User: What chemical problem does this site on a STAS domain-containing protein from Thermomonosporaceae pose for a nanobody? The sequences are these.

Target: MGSVTPLILEPLAGRPGLKVAGEINVSNRTAWTGTLEQLARSEPEIHLEMSGLRMVDAGGAAAVAVTAQRLTPRGRVVLHDPPPALCRILDLLWPEAAGIEVTGR

Starting nanobody: QVKLEESGGGLVQAGGSLRLSCAASGRTSTIYRYGWFRQTPGKERELVAAITRYDGETHYADSVKGRFTISRDNAKSTVYLQMNSLKPEDTAVYYCAARALNSKYAYWGPGTQVTVSS

Structure prediction before any mutation:
């Protein structure tokens, strides 16, 4: 087992959401999905700053898609600087999931 | 709620160049990918070039590789198609289109005619 910190989630300043860094994988899936679910209960628009996210698996991507579906049509998830692999997984496996926006820095 | 409007079409001689522009307005933050399509009478629209809004990744049809360049300016919500070394076969109506992540191309401009004379 490496010494790398696998997932860091920090609240954003000034808007609802998280700075997301490290890796999203099976070992932290429950923390990831639980945090997104909690935000979705109280916020119609969730911002995820992901420039520090180095890896995401399909289950981590699913949590984003499910969260966005729960927020639509009145809300959305906005991905800032996501890894391209996350966008590809979402585009391929959730081809009609609404409520996800992607932007750059 | 995205509107697209093309400009820059016209008549040009073979070997010439044109630059098409597509201005996007409305909720442009929802756009994941822009595309330029073209259509000749009696044929289906074909994708010519595409660009991902946030990271600039591009795709080109084989028929235009090396001659056409797609680019975007996110601050202006504008997409460009630089068309060089034009051939009569490039004559078509060119459409700007946009799609969100996980969606088909749902937003289309009215089109701009490009005519390449021999």

Advisor: The site spans a helix, a loop and neighboring strands, mixing greasy side chains with charged ones. A binder has to cover the former without depriving nearby polar groups of partners. All structures and outcomes here are computed, with no experimental check. Numbering is sequential along each chain, not by an antibody scheme. Mutations are in the binder, and each variant is compared with the parent sequence, the best design so far.

User: What happens with threonine 30 to isoleucine and leucine 101 to isoleucine? Thr30 in CDR1 rests against target Glu101, and Leu101 in CDR3 against target Leu90, Asp91 and Ile100.

Advisor: The variant outperforms the start in silico and becomes the parent sequence. Both isoleucines keep those contacts, and Ile101 adds target Cys87. Binder Tyr32 also reaches target Asp91, while binder Asn102 loses target Trp94 and Pro95. Fuller nonpolar packing may help, but neither mutation can be credited alone.

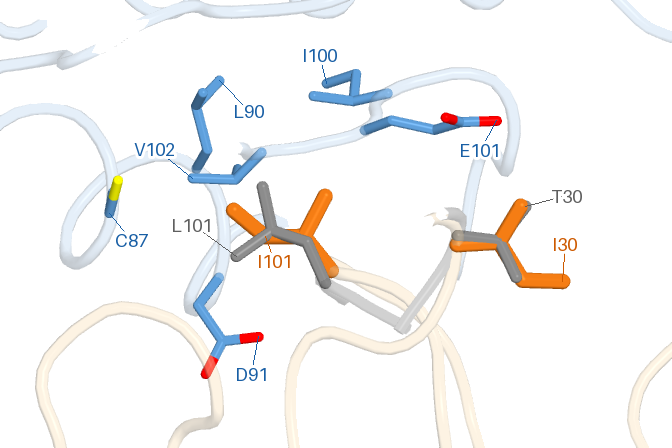
Threonine 30 and leucine 101 to isoleucine, with old side chains gray, new ones orange, and target residues including Cys87, Leu90 and Glu101 blue. Only one of the repeated predictions is pictured each time, with dashes for its possible hydrogen bonds; a bond that most other predictions lack is treated as absent in the text.

User: And asparagine 102 to glycine? This CDR3 residue hydrogen bonds to target Asp91 and the backbone of Leu93, Glu96 and Ala97.

Advisor: Predicted affinity increases, and Gly102 is carried forward. Only the backbone bond to Asp91 remains, so the contacts don't explain the gain. Glycine may ease a tight turn.

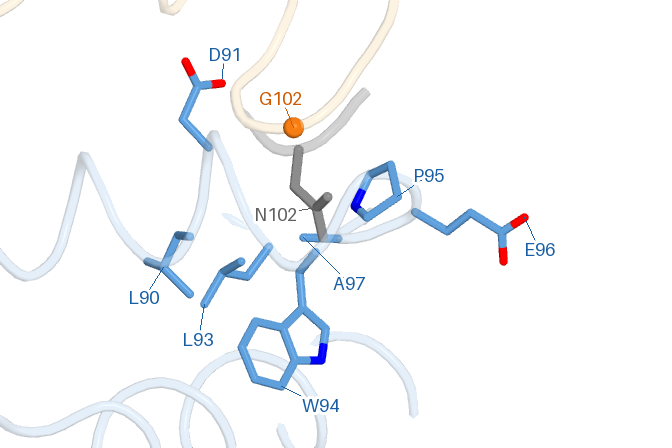
Asparagine 102 to glycine, near target Asp91, Leu93, Glu96 and Ala97.

User: What about tyrosine 54 to glycine in CDR2? Tyr54 bonds to the backbone of target Pro82 and lies against Pro82, Val102, Thr103 and Gly104.

Advisor: That is a large predicted loss. Gly54 only grazes target Arg105, and binder Tyr32 loses target Val102. Removing the ring probably leaves this surface uncovered.

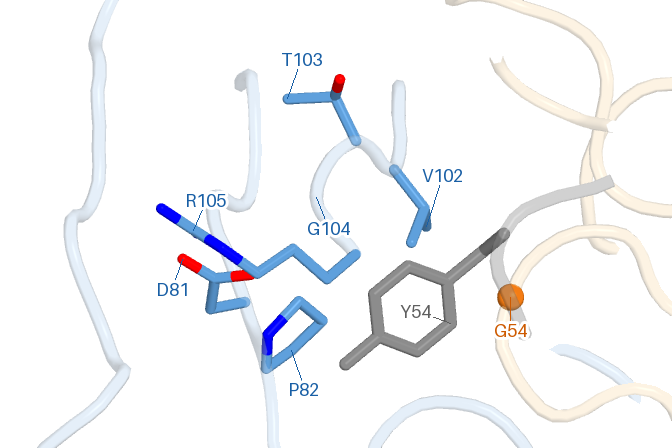
Tyrosine 54 to glycine, beside target Pro82, Val102 and Arg105.

User: Suppose tyrosine 54 to glycine comes with arginine 53 to lysine. Arg53, also in CDR2, hydrogen bonds to the backbone of target Val102.

Advisor: The pair is predicted to destabilize the complex greatly. Lys53 just brushes target Val102 and Arg105, and Gly54 again only grazes Arg105. The glycine is so costly alone that lysine's effect is unclear.

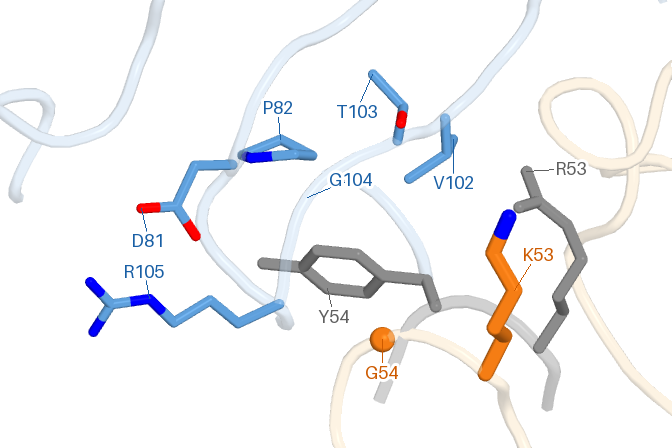
Arginine 53 to lysine and tyrosine 54 to glycine, near target Pro82, Val102 and Arg105.

User: How does glycine 102 to phenylalanine fare? The glycine's backbone bonds to target Asp91.

Advisor: Predicted affinity decreases sharply, and no reliable binding arrangement emerges. With glycine ahead of asparagine and phenylalanine far behind, space beside the target's loop seems limited.

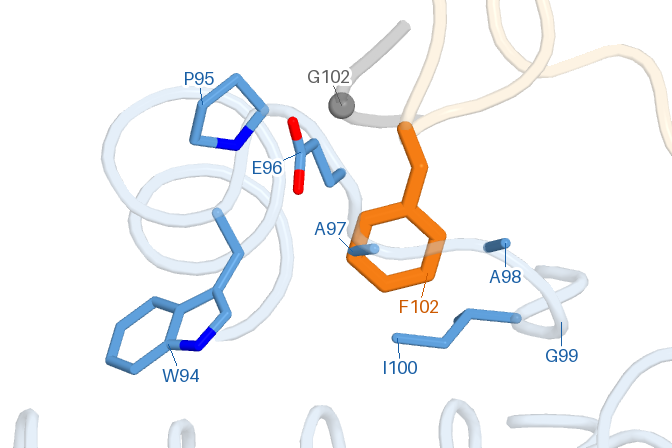
Glycine 102 to phenylalanine, laid onto the parent's pose near target Trp94, Pro95 and Ala97.

User: What of arginine 27 to tyrosine with arginine 53 to serine? Arg27 in CDR1 forms a salt bridge with target Glu101 and leans on the like-charged Arg76, while Arg53 holds the target's Val102 backbone.

Advisor: This variant underperforms badly in silico. Tyr27 hydrogen bonds to Arg76 and Glu101, but Ser53 finds no lasting partner. The lost salt bridge, the lost backbone bond or both could be responsible.

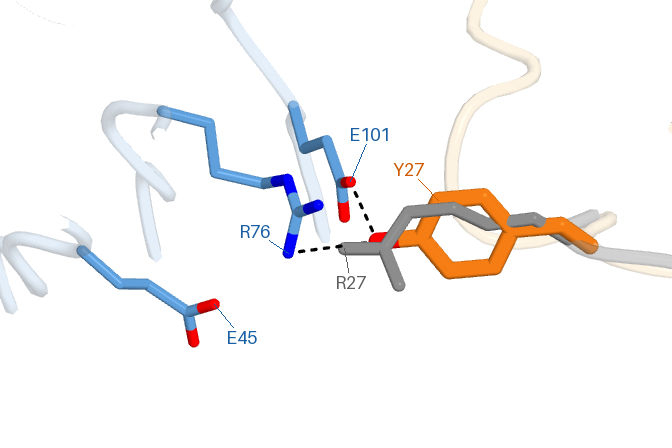
Arginine 27 to tyrosine, beside target Glu45, Arg76 and Glu101.

User: And isoleucine 101 to threonine? Ile101 sits against target Cys87, Leu90, Asp91 and Ile100.

Advisor: The predicted loss is large, and the binder cannot be placed with confidence. Threonine is branched like isoleucine but shorter and more polar, so it probably offers too little hydrocarbon to Leu90 and Ile100.

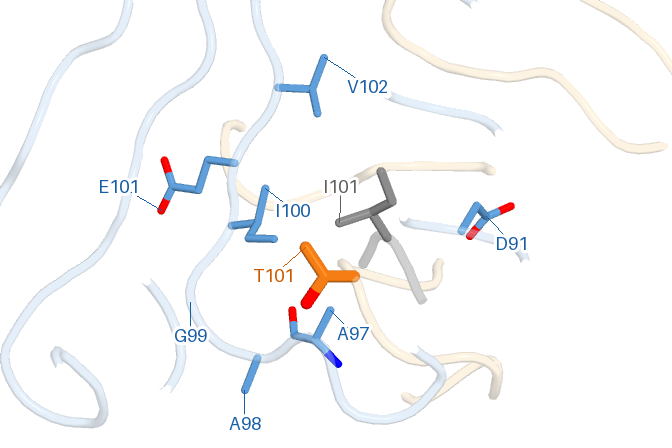
Isoleucine 101 to threonine, laid onto the parent's pose near target Asp91, Ile100 and Val102.

User: What if arginine 27 to serine accompanies isoleucine 101 to tyrosine? These alter the salt bridge to target Glu101 and the packing around target Leu90.

Advisor: Predicted affinity decreases steeply, leaving no dependable pose. A rigid ring may fit poorly against the helix, though the missing charge could also contribute.

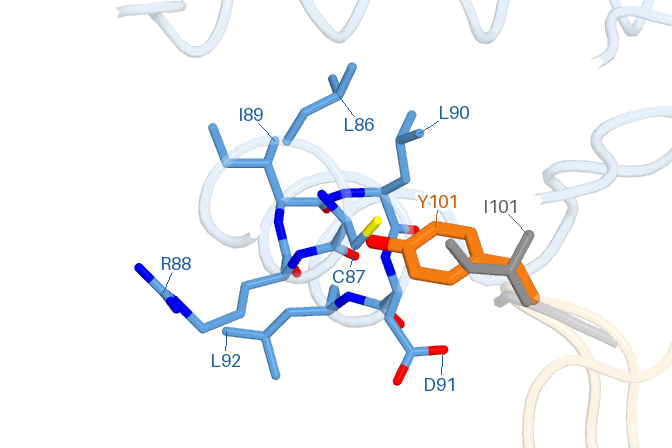
Isoleucine 101 to tyrosine, laid onto the parent's pose beside target Cys87, Leu90 and Asp91.

User: What does arginine 53 to tyrosine do alone, given Arg53's bond to the target's Val102 backbone?

Advisor: It underperforms the parent sequence in silico. Tyr53 makes no persistent contact, suggesting that arginine's flexible reach and hydrogen bond donors suit this exposed backbone better.

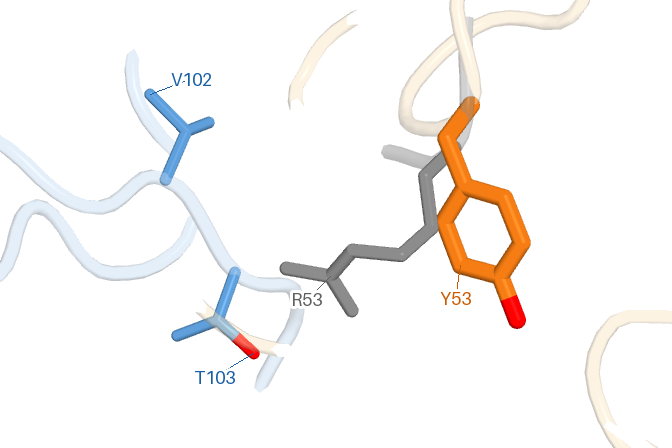
Arginine 53 to tyrosine, near target Val102 and Thr103.

User: And arginine 27 to valine alone, where Arg27 meets target Glu101 and Arg76?

Advisor: The mutation is predicted to destabilize the complex. Val27 has no steady hold on the target. The salt bridge apparently outweighs any repulsion from Arg76.

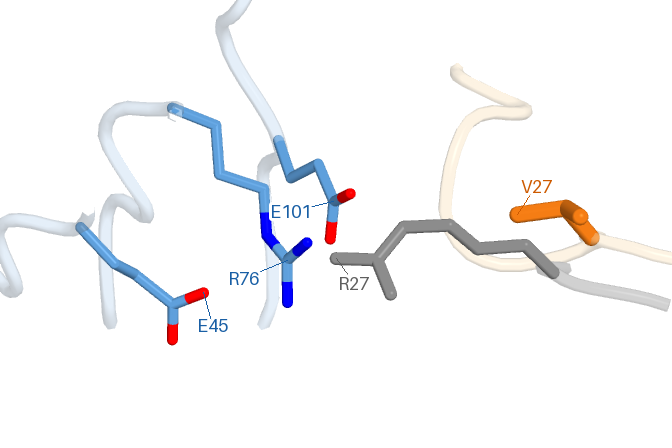
Arginine 27 to valine, near target Glu45, Arg76 and Glu101.

User: How about serine 29 to alanine with tyrosine 32 to arginine, both in CDR1? Ser29 hydrogen bonds to target Glu101, and Tyr32 covers target Cys87, Asp91 and Val102.

Advisor: Together they bring a predicted loss. The binder docks differently, with Ala29 disengaged and Arg32 bonding to the backbone of target Ala97 and Ile100 and pairing with Glu101. These polar contacts may not make up for the ring's packing.

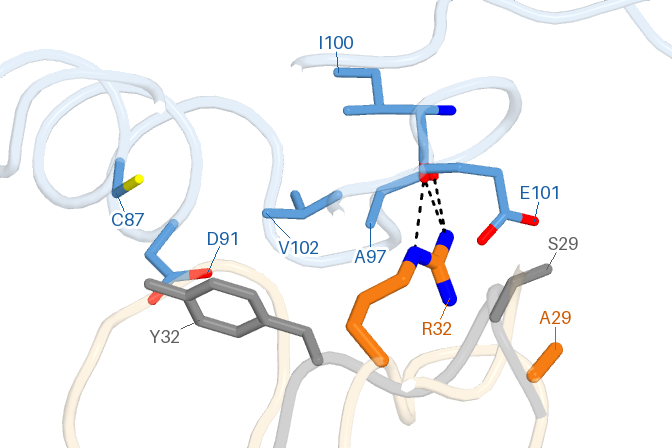
Serine 29 to alanine and tyrosine 32 to arginine, near target Cys87, Ala97, Ile100 and Glu101.

User: What follows from arginine 99 to tyrosine with isoleucine 101 to histidine? In CDR3, Arg99 forms a salt bridge with target Asp91, and Ile101 nestles against target Cys87, Leu90, Asp91 and Ile100.

Advisor: The variant falls far short in silico, with no trustworthy pose. It removes a charge pair and puts a polar ring against a greasy patch, and either could account for that.

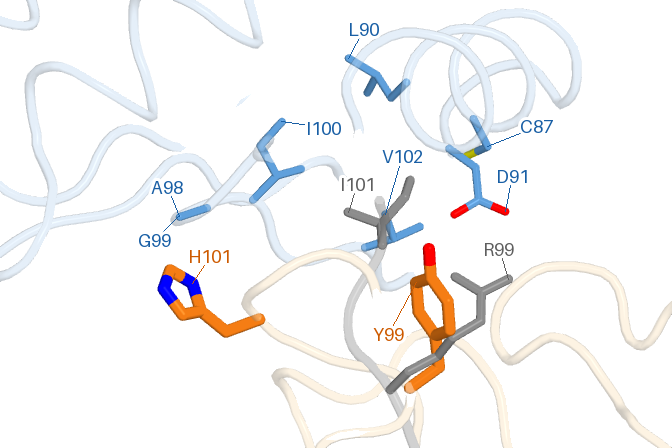
Arginine 99 to tyrosine and isoleucine 101 to histidine, laid onto the parent's pose near target Leu90, Asp91 and Ile100.

User: And tyrosine 54 to phenylalanine? Tyr54 bonds to the target's Pro82 backbone and spans Pro82, Val102, Thr103 and Gly104.

Advisor: Predicted affinity is essentially unchanged, and the parent sequence keeps tyrosine. Phe54 loses the hydrogen bond but lies against target Pro82, Cys87, Val102 and Thr103. Set beside the glycine result, this suggests the ring matters more than the hydroxyl.

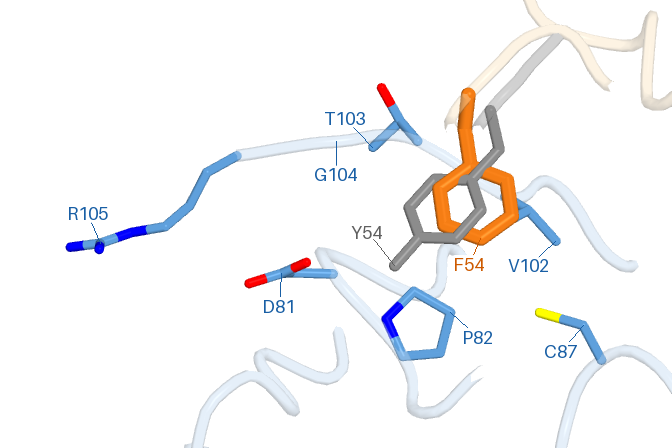
Tyrosine 54 to phenylalanine, among target Pro82, Cys87, Val102 and Thr103.

User: What about serine 29 to proline, where the serine bonds to target Glu101?

Advisor: It performs about level in silico, and Ser29 stays. Pro29 only skims target Glu101 and Val102, so the serine's hydrogen bond looks dispensable in this pose.

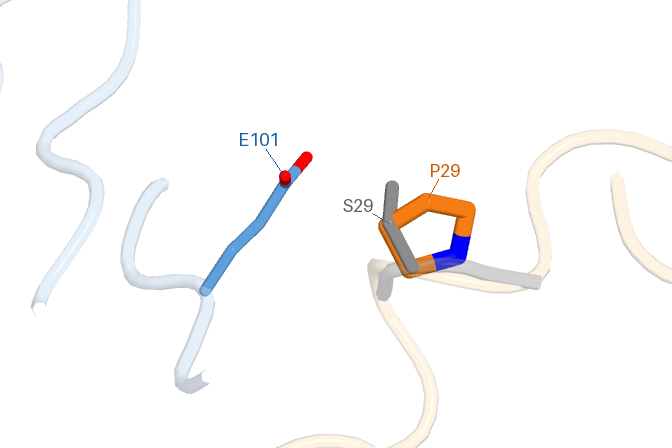
Serine 29 to proline, beside target Glu101.

User: How does tyrosine 32 to arginine behave alone? The ring lies on target Cys87, Asp91 and Val102.

Advisor: It is predicted to destabilize the complex severely. The pose changes, and Arg32 bonds to the backbone of target Ala97 and Ile100, likely a poor trade for aromatic packing. The salt bridge to target Glu101 seen alongside Ala29 is absent, which may explain why that pair loses less.

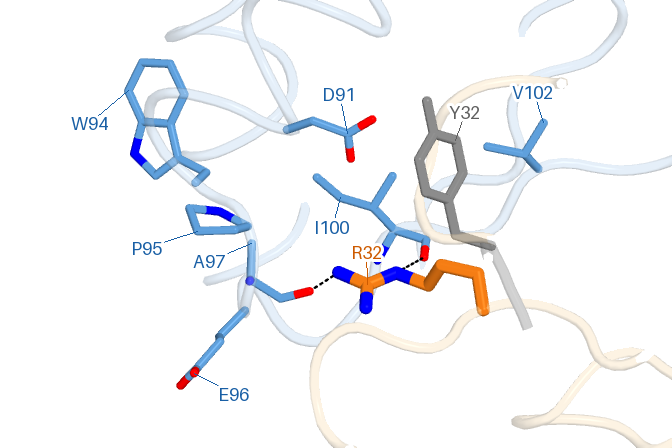
Tyrosine 32 to arginine, near target Asp91, Ala97, Ile100 and Val102.

User: And tyrosine 32 to histidine with tyrosine 54 to histidine? Both tyrosines touch target Val102, with Tyr32 also on Cys87 and Asp91, and Tyr54 on Pro82, Thr103 and Gly104.

Advisor: A large predicted loss results, with no convincing pose. Smaller, more polar rings may cover these surfaces poorly, though the two effects can't be separated.

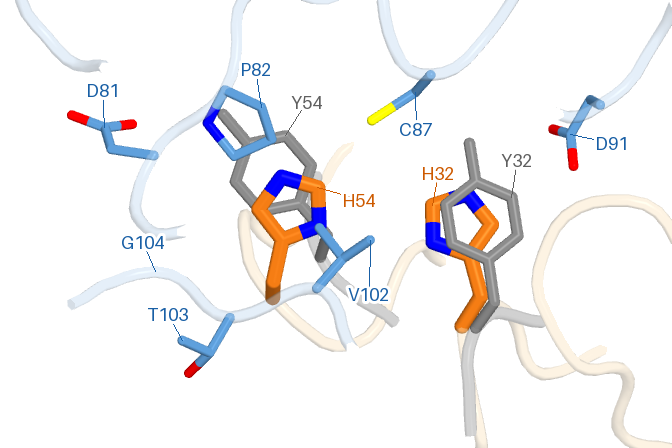
Tyrosines 32 and 54 to histidine, laid near target Pro82, Cys87, Asp91 and Val102.

User: What about tyrosine 32 to tryptophan with isoleucine 101 to lysine? Both old residues touch target Cys87 and Asp91, with Tyr32 extending to Val102, and Ile101 to Leu90 and Ile100.

Advisor: Predicted affinity increases greatly, and this becomes the parent sequence. Trp32 keeps the tyrosine's contacts, adds target Leu90 and Ile100, and bonds to the Ile100 backbone. Lys101 still lies along Leu90 and Ile100 while bonding to the backbone of target Leu90, Trp94 and Ala97. The pose shifts, so binder Arg27 gains a salt bridge to target Glu45, binder Ser29 pairs backbones with target Val102, and binder Tyr54 leaves target Pro82 and Val102.

Plausibly the larger ring fills the greasy patch, while lysine supplies a hydrocarbon stem and an amine for the carbonyls at the helix's end. Neither mutation appears alone, so they share the credit.

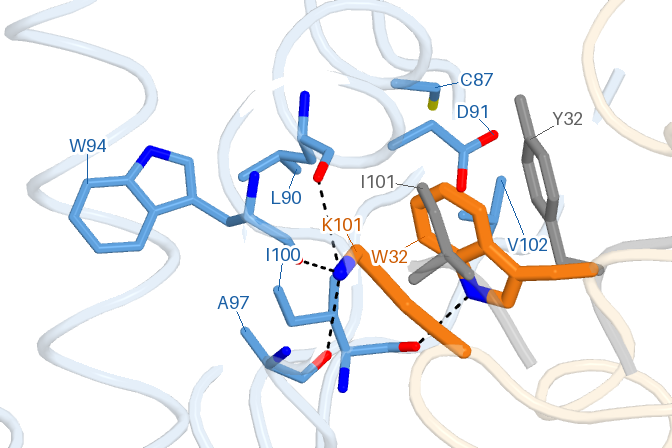
Tyrosine 32 to tryptophan and isoleucine 101 to lysine, among target Cys87, Leu90, Trp94, Ala97 and Ile100.

User: And arginine 27 to histidine with arginine 33 to asparagine in CDR1? Arg27 now forms salt bridges with target Glu45 and Glu101, and Arg33 with target Asp91.

Advisor: The variant underperforms in silico. Neither new residue holds a contact, and the pose shifts. Trp32 loses target Leu90 and its bond to Ile100, and Lys101 loses its bond to Leu90. The arginines may together steady the central packing.

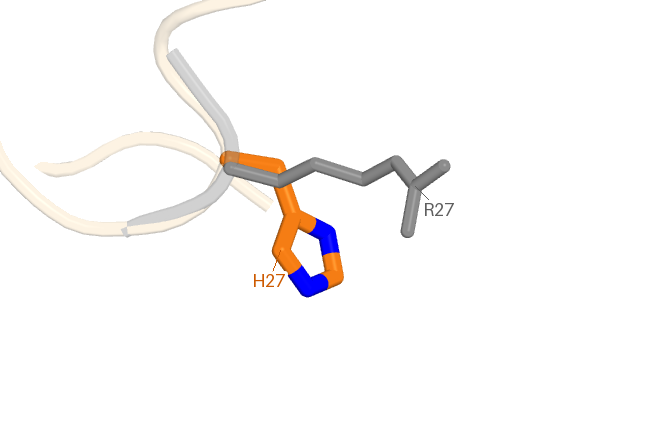
Arginine 27 to histidine, with the old binder laid onto the new pose and no target residue close enough to draw.

User: Which design is best overall?

Advisor: The one carrying Ile30, Trp32, Lys101 and Gly102. It far outperforms the start in silico, with a confidently predicted interface.

Final nanobody: QVKLEESGGGLVQAGGSLRLSCAASGRTSIIWRYGWFRQTPGKERELVAAITRYDGETHYADSVKGRFTISRDNAKSTVYLQMNSLKPEDTAVYYCAARAKGSKYAYWGPGTQVTVSS

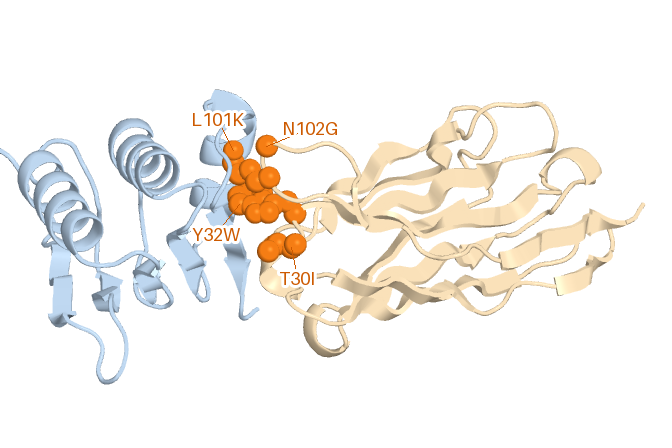
The whole final complex, with the target pale blue, the binder pale orange, and side chains that differ from the start as orange spheres.

User: What does this target want from a binder?

Advisor: The predictions favor a large aromatic at binder position 32, covering target Cys87, Leu90, Ile100 and Val102. Tryptophan does best there, paired with a lysine at 101 that both packs and bonds to the target's backbone. Position 54 favors a tyrosine or phenylalanine ring, with Tyr54 finally resting on target Cys87, Arg88 and Asp91. Position 102 favors glycine.

Around this core, they favor Arg27 for target Glu45 and Glu101, and Arg53 for the target's Val102 backbone. The final model also pairs binder Arg33 with target Asp91 and binder Asp55 with target Arg88, and rests Ile30 on target Glu101, though none of these is tested alone. Position 29 tolerates proline in the earlier pose.

The predictions argue against arginine at 32, glycine at 54, threonine at 101, bulk at 102, and uncharged replacements at 27 or 53. Histidine at 32 or 54 and rings at 101 are also suspect, though they appear only alongside other mutations.